Scientist: A lone tryptophan sits among lysines and arginines at this site on the large ribosomal subunit protein eL31.

The target sequence is: MAPAKKGGEKKKGRSAINEVVTREYTINIHKRIHGVGFKKRAPRALKEIRKFAMKEMGTPDVRIDTRFNKAVWAKGIRNVPYRIRVQLSRKRNDEDSPNKLYTLVTYVPVTTFKNLQTVNVDEN

The starting design, a 67-residue helical minibinder, is: GELEELDRMIDELVVRNRRLLRQFDEAEARAAENGSGEEEVEELAKKIAELMYELLEAVDEEDEAAQ

The predicted pose of the binder on its target:
């Protein structure tokens, strides 16, 4: 039997909280698009990032935030960033959706990648 | 050929994608200044998402044709 908690019925490890998670990752795009023709680098980078998100968050439904899309294309189709800092947020879908959860990929602007690790992020 | 047609289609989608991303950036800035206009931003975001998936599909199709 759980101890009584005011307003916080299940703050630790409960299914609703565990299903929703947000983490920041640094993705090495250059390694993932090695050998890809110049014309396809930006689209392929987006595809590889979706694949990464599907694997990391375990959801087939991955949505790319427009600001992230913009960041990948910032220097054109061929000059994708070497690395990019991303936030992967696993969230609940609407009841109408065929998938219970989806993952949103958002851009995290950074000035340096030095000492950046994969971290859990508090939600706002 | 088929590869040339797909290549031209990809080029067109790239141009549209960059144009829509600029429009989105401008709309987002306007919404931030005015405190309104989120509808335009959301509509552009939907168009950009649709275009992005179309572009990814076209790239996949070109890859398959180039085997």
């Amino acid at each position: 039997m759980a101890p009584a908690k005011k307003g916080g019925e299940k703050k630790k490890g409960r299914s609703a909280i565990n299903e929703v998670v947000t983490r920041e990752y640094t993705i090495n795009i250059h390694k993932r698009i090695h050998g890809v023709g110049f014309k396809k680098r930006a689209p392929r980078a987006l595809k590889e990032i979706r694949k990464f998100a599907m694997k990391e968050m375990g959801t087939p439904d991955v949505r790319i935030d427009t600001r992230f899309n913009k960041a990948v294309w910032a220097k054109g189709i061929r000059n994708v960033p070497y690395r990019i800092r991303v936030q992967l947020s696993r969230k609940r879908n609407d009841e109408d959706s065929p998938n219970k959860l989806y993952t949103l990929v958002t851009y995290v602007p950074v000035t340096t990648f030095k000492n950046l690790q994969t971290v859990n992020v508090d939600e706002n | 050929g088929e590869l040339e047609e797909l290549d031209r289609m990809i080029d067109e989608l790239v141009v549209r994608n960059r144009r829509l991303l600029r429009q989105f950036d401008e709309a987002e800035a306007r919404a931030a200044e005015n405190g309104s206009g989120e509808e335009e931003v959301e509509e552009l975001a939907k168009k950009i998402a649709e275009l992005m998936y179309e572009l990814l599909e076209a790239v996949d199709e070109e890859d398959e044709a180039a085997q």

Colleague: All the structures and outcomes here are computed rather than measured, so real binding may differ.

Scientist: The first mutant combines Asn17Leu and Leu55Asp. Both original binder residues touch target Trp73, and Leu55 also meets target Pro43. How does it fare against the start?

Colleague: It is predicted to fare far worse, with no reliable bound arrangement. Burying a charge against two nonpolar rings is a plausible cause, but the mutations aren't separated.

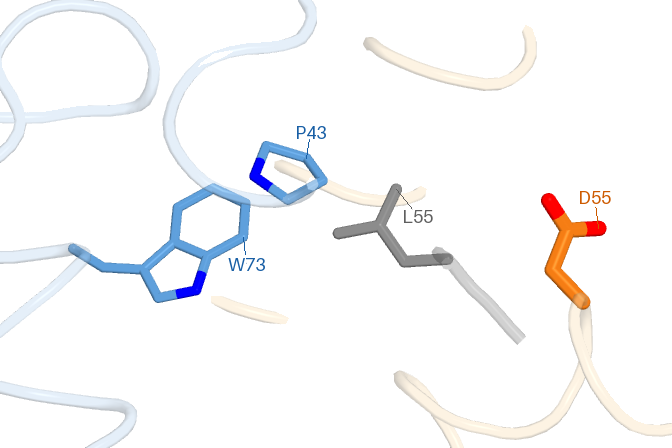
Leu55Asp, overlaid on the earlier pose near target Pro43 and Trp73, with the old side chain gray, the new one orange and target residues blue. Throughout, dashed lines are the polar contacts of just the one model drawn; a bond that most other predictions lack is treated as absent in the text.

Scientist: Asp7 in the binder's first helix pairs with target Lys39, and Val59 in the second touches target Pro43. Briefly, Asp7Asn with Val59Ala, and binding?

Colleague: The pair impairs predicted binding and leaves the placement uncertain. Losing a charge, shrinking a nonpolar side chain, or both could be responsible.

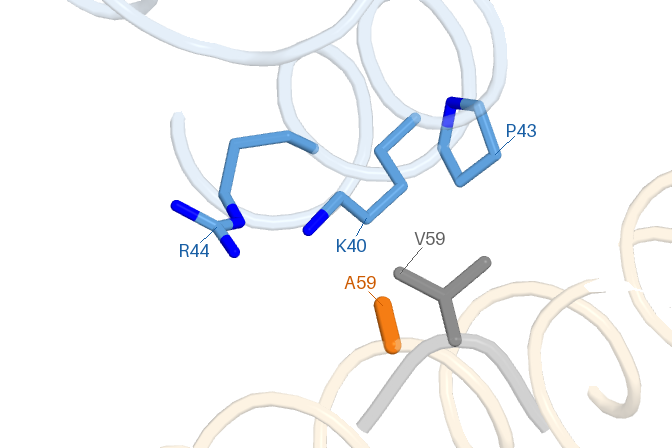
Val59Ala beside target Lys40, Pro43 and Arg44.

Scientist: Binder Leu56, in the second helix, also rests on target Pro43. What's Leu56Arg likely to do?

Colleague: Diminish binding, by the prediction, which finds no dependable docking. The target's nearby Lys47 and Arg50 probably repel another positive charge.

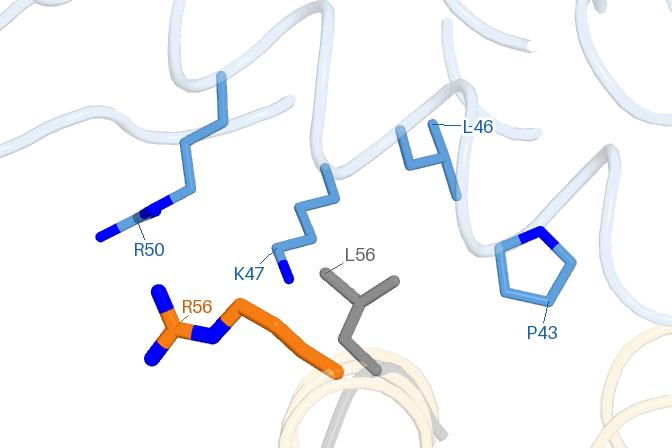
Leu56Arg with target Pro43, Leu46, Lys47 and Arg50.

Scientist: Leu21, in the binder's first helix, lies against target Lys70 and Trp73. Is Leu21Met good or bad news?

Colleague: Neither, as modelled, so the starting design stays. Methionine also reaches target Asn69, while binder Phe24 loses target Arg67. One flexible, nonpolar side chain seems to stand in for another.

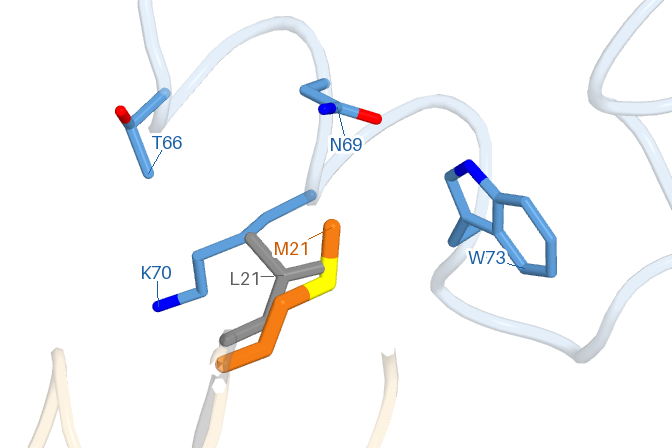
Leu21Met among target Thr66, Asn69, Lys70 and Trp73.

Scientist: Ile48, in the binder's second helix, touches target Thr66. How does Ile48Arg fare?

Colleague: Worse, in the prediction, and without a trustworthy pose. A long, charged side chain may fit poorly where a compact, nonpolar one sits.

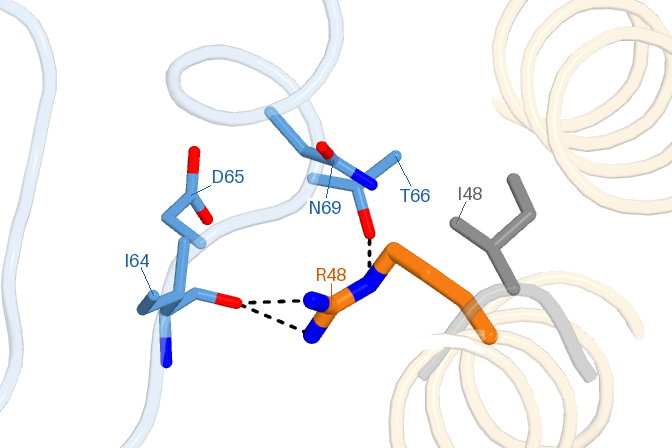
Ile48Arg near target Ile64, Asp65, Thr66 and Asn69.

Scientist: Tyr53, on that same binder helix, leans on target Arg50 and hydrogen-bonds to the backbone of target Val62. Tyr53Asp and binding?

Colleague: Essentially no predicted effect, so tyrosine stays. Aspartate forms a salt bridge with Arg50, which may offset the lost packing and hydrogen bond.

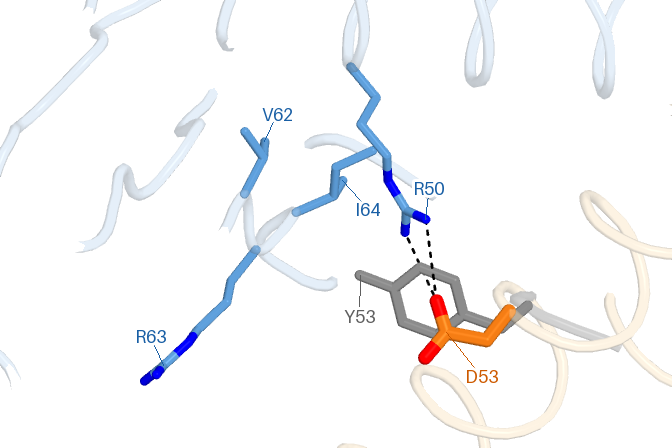
Tyr53Asp with target Arg50, Val62, Arg63 and Ile64.

Scientist: Back to binder Leu21, against target Lys70 and Trp73. What's Leu21Phe likely to do?

Colleague: Greatly enhance predicted binding, making this the best design so far. Phenylalanine keeps both contacts and adds target Asn69. Binder Phe24 shifts from target Arg67 to Lys70, and binder Asp60 loses its packing against target Lys47. Methionine reaches the same residues without benefit, so the rigid aromatic ring probably fills the space better.

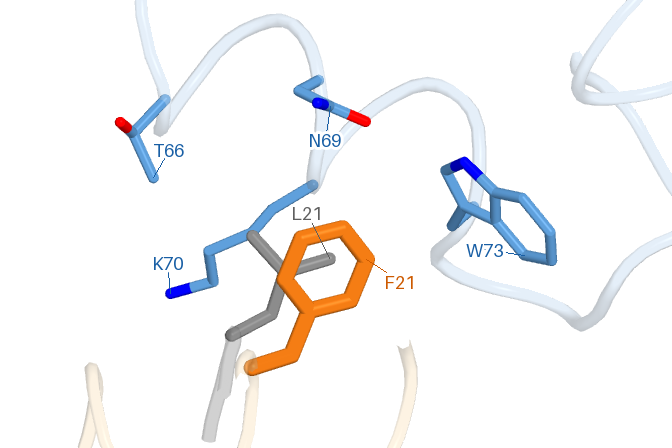
Leu21Phe among target Thr66, Asn69, Lys70 and Trp73.

Scientist: With Phe21 carried forward, take binder Asn17, a helical turn away and touching target Trp73. Is Asn17Thr good or bad news?

Colleague: Bad news for predicted binding. Threonine still touches Trp73, and binder Arg18 gains contact with it, so the contacts don't explain the decline.

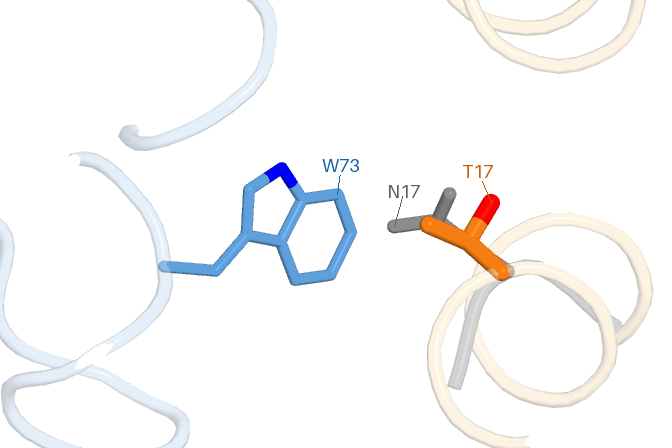
Asn17Thr beside target Trp73.

Scientist: Binder Tyr53 still meets target Arg50 and the Val62 backbone. How does Tyr53Arg fare against the best design so far?

Colleague: It is predicted to fare worse. Arginine holds no lasting contact with the target. Unlike aspartate, it apparently offers Arg50 nothing to replace the ring.

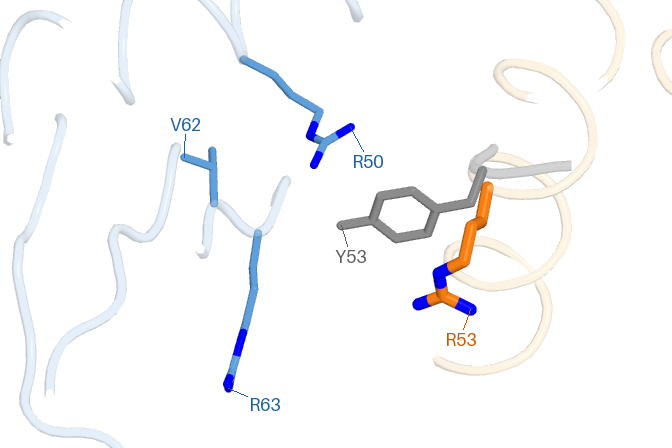
Tyr53Arg near target Arg50, Val62 and Arg63.

Scientist: Binder Leu56 now touches target Pro43 and Lys47. Briefly, Leu56Glu and binding?

Colleague: It improves predicted binding and joins Phe21 in the best design so far. Glutamate lies along Lys47 and forms a salt bridge with target Arg50, while binder Asp60 gains one with target Arg44. Some contacts go, including binder Tyr53's hydrogen bond. Given arginine's opposite effect here, complementary charge is the likely reason.

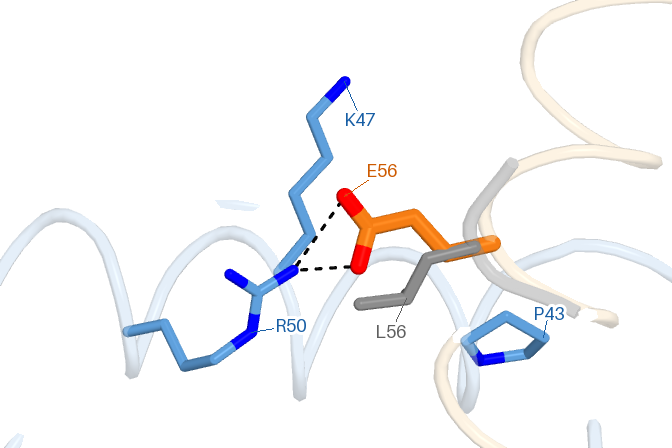
Leu56Glu with target Pro43, Lys47 and Arg50.

Scientist: Arg18, in the binder's first helix, has no stable target contact at this stage. What's Arg18Tyr likely to do?

Colleague: Likely nothing, by the prediction, so it isn't kept. Tyrosine meets target Trp73 and hydrogen-bonds to the backbone of target Ile77, but added contacts need not bring a net gain.

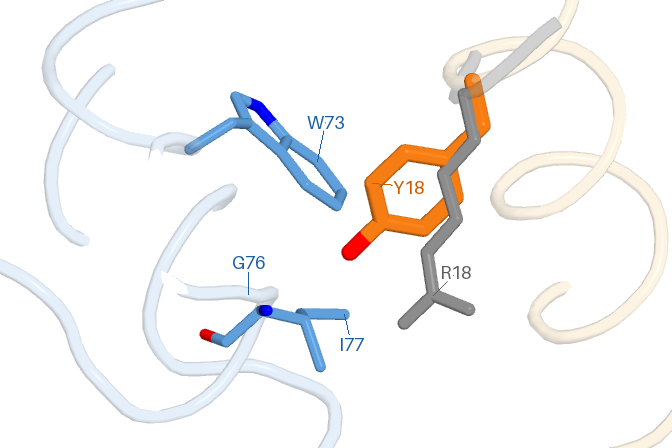
Arg18Tyr beside target Trp73, Gly76 and Ile77.

Scientist: With Glu56 in the binder, its Tyr53 just rests on target Arg50. Is Tyr53Arg good or bad news in this setting?

Colleague: Very bad news for modelled binding. The arginine now lies against Arg50, positive beside positive, and binder Asp60 loses its bridge to target Arg44. Repulsion probably contributes.

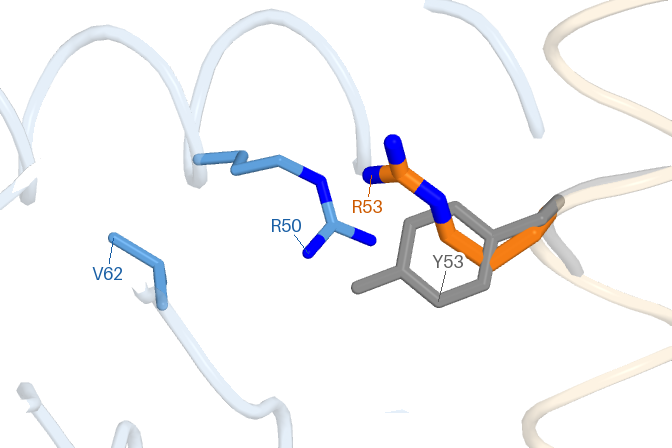
Tyr53Arg with target Arg50 and Val62.

Scientist: Met52, in the binder's second helix, nestles against target Leu46 and Ile64. How does Met52Asn fare?

Colleague: Far worse, as computed. Asparagine hydrogen-bonds to target Trp73 but gives up both nonpolar contacts, and binder Ile48 loses target Thr66. A short, polar side chain seems unable to cover this hydrophobic patch.

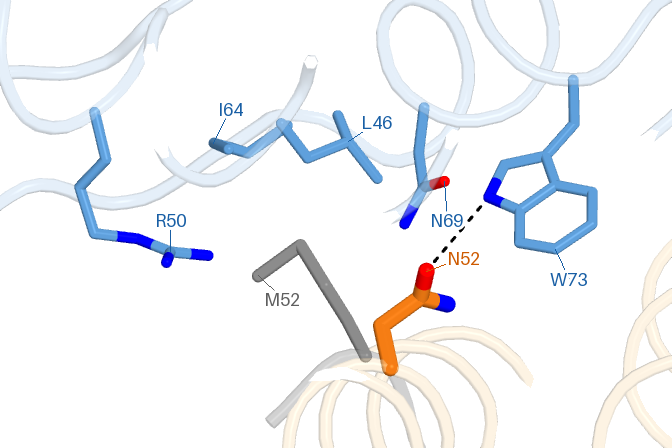
Met52Asn among target Leu46, Arg50, Ile64, Asn69 and Trp73.

Scientist: Asp25, in the binder's first helix, forms a salt bridge with target Lys70. Asp25Glu and binding?

Colleague: No appreciable effect is predicted, so aspartate stays. Glutamate keeps the bridge and lies against Lys70, while binder Phe24 loses touch with that lysine. Either length seems to deliver the charge.

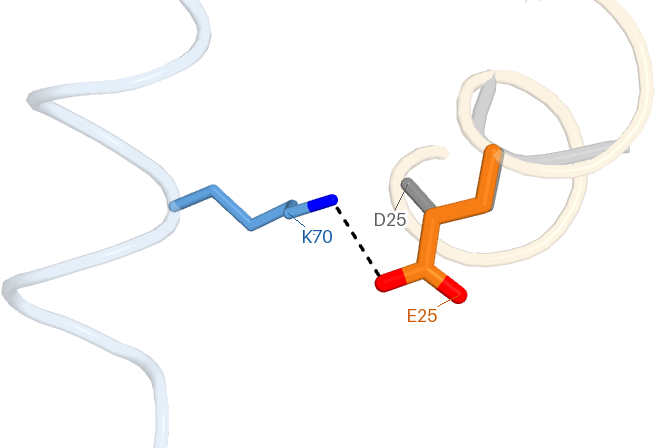
Asp25Glu beside target Lys70.

Scientist: Binder Met52 contacts target Leu46 and Ile64, and binder Val59 contacts target Lys40 and Pro43. What are Met52Gln and Val59Leu likely to do together?

Colleague: Diminish predicted binding. Glutamine keeps Leu46 and hydrogen-bonds to the Pro43 backbone, but loses Ile64. Leucine adds target Arg44, and among other shifts, binder Leu55 leaves target Trp73. Polarity at position 52 may again be costly, though neither mutation is isolated.

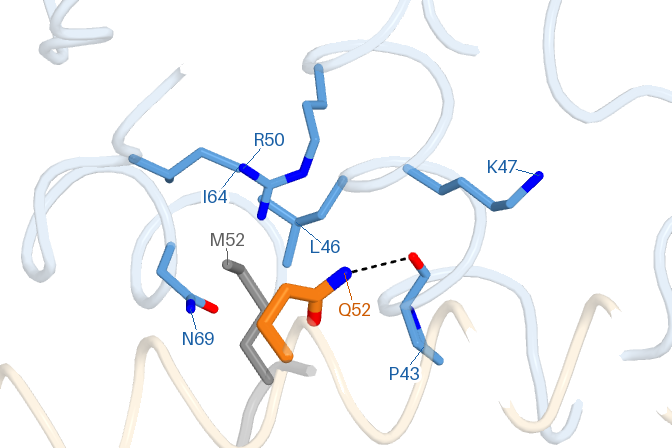
Met52Gln with target residues including Pro43, Leu46 and Ile64.

Scientist: Binder Arg18 still lacks a steady partner, and Ala45, in the binder's second helix, only grazes target Thr66. Is Arg18Tyr with Ala45Glu good or bad news?

Colleague: Good news for predicted binding, and both are kept. Tyrosine rests against target Trp73 and hydrogen-bonds to its backbone, while glutamate hardly reaches Thr66. Arg18Tyr alone changes little, which points to Ala45Glu or the combination. Longer-range attraction to the positive target is possible, but the glutamate's contacts don't explain the gain.

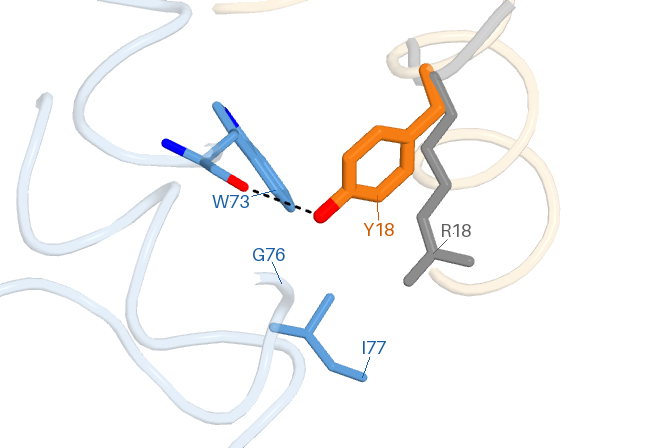
Arg18Tyr in the double mutant, near target Trp73, Gly76 and Ile77.

Scientist: Asp63, near the end of the binder's second helix, bridges to target Lys40 and Arg44. How does Asp63Glu fare?

Colleague: It is predicted to fare worse, so aspartate stays. Glutamate keeps the Arg44 bridge but merely touches Lys40. The extra length may spoil the geometry for pairing with both.

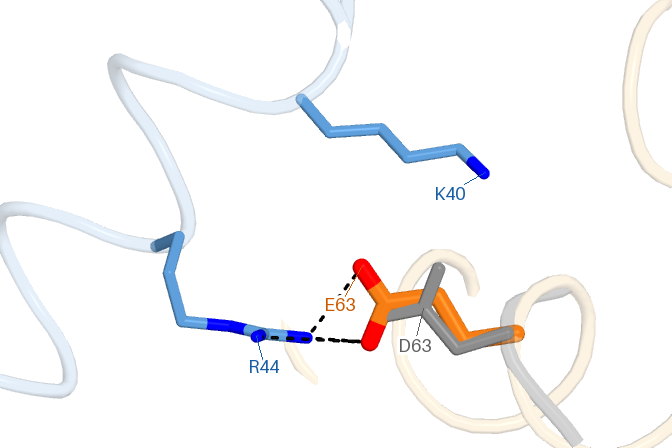
Asp63Glu with target Lys40 and Arg44.

Scientist: Which design comes out best overall?

Colleague: The one carrying Arg18Tyr, Leu21Phe, Ala45Glu and Leu56Glu. It is predicted to do far better than the start, with a confidently modelled interface.

Its sequence is: GELEELDRMIDELVVRNYRLFRQFDEAEARAAENGSGEEEVEELEKKIAELMYELEEAVDEEDEAAQ

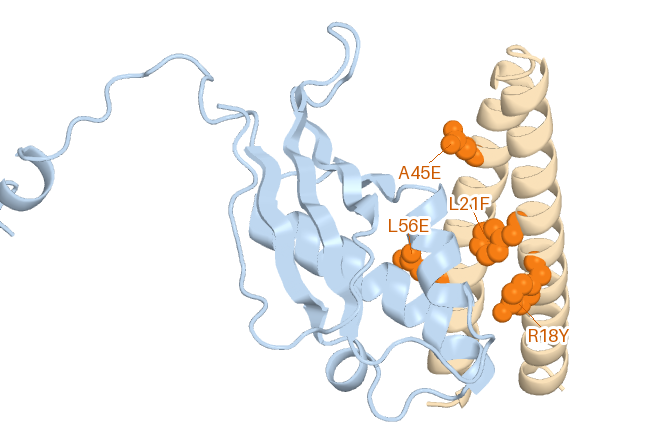
The final complex, with the target pale blue, the binder pale orange and side chains that differ from the start as orange spheres.

Scientist: So what does this target want from a binder?

Colleague: The predictions favor a nonpolar core ringed by acids. Binder Val14, Asn17, Tyr18, Phe21 and Leu55 surround target Trp73, with an aromatic ring strongly preferred at 21 and asparagine over threonine at 17. Binder Met52 supplies a long, nonpolar side chain for target Leu46 and Ile64, while binder Ile48 and Val59 cover target Thr66 and Pro43.

Around that core, the binder's acids meet the target's bases: Asp7 and Asp11 with Lys39, Asp25 with Lys70, Glu28 with Arg67, Glu56 with Arg50, and Asp60, Glu62 and Asp63 with the cluster of Lys40, Arg44 and Lys47. On the binder, either acid serves at 25, the shorter is favored at 63, and tyrosine or aspartate suits 53.

The predictions argue against arginine at binder positions 48, 53 and 56, and against a short, polar residue at 52. Less certainly, because the evidence comes from paired mutations, they also discourage a charge at 55, neutralizing 7 or shrinking 59.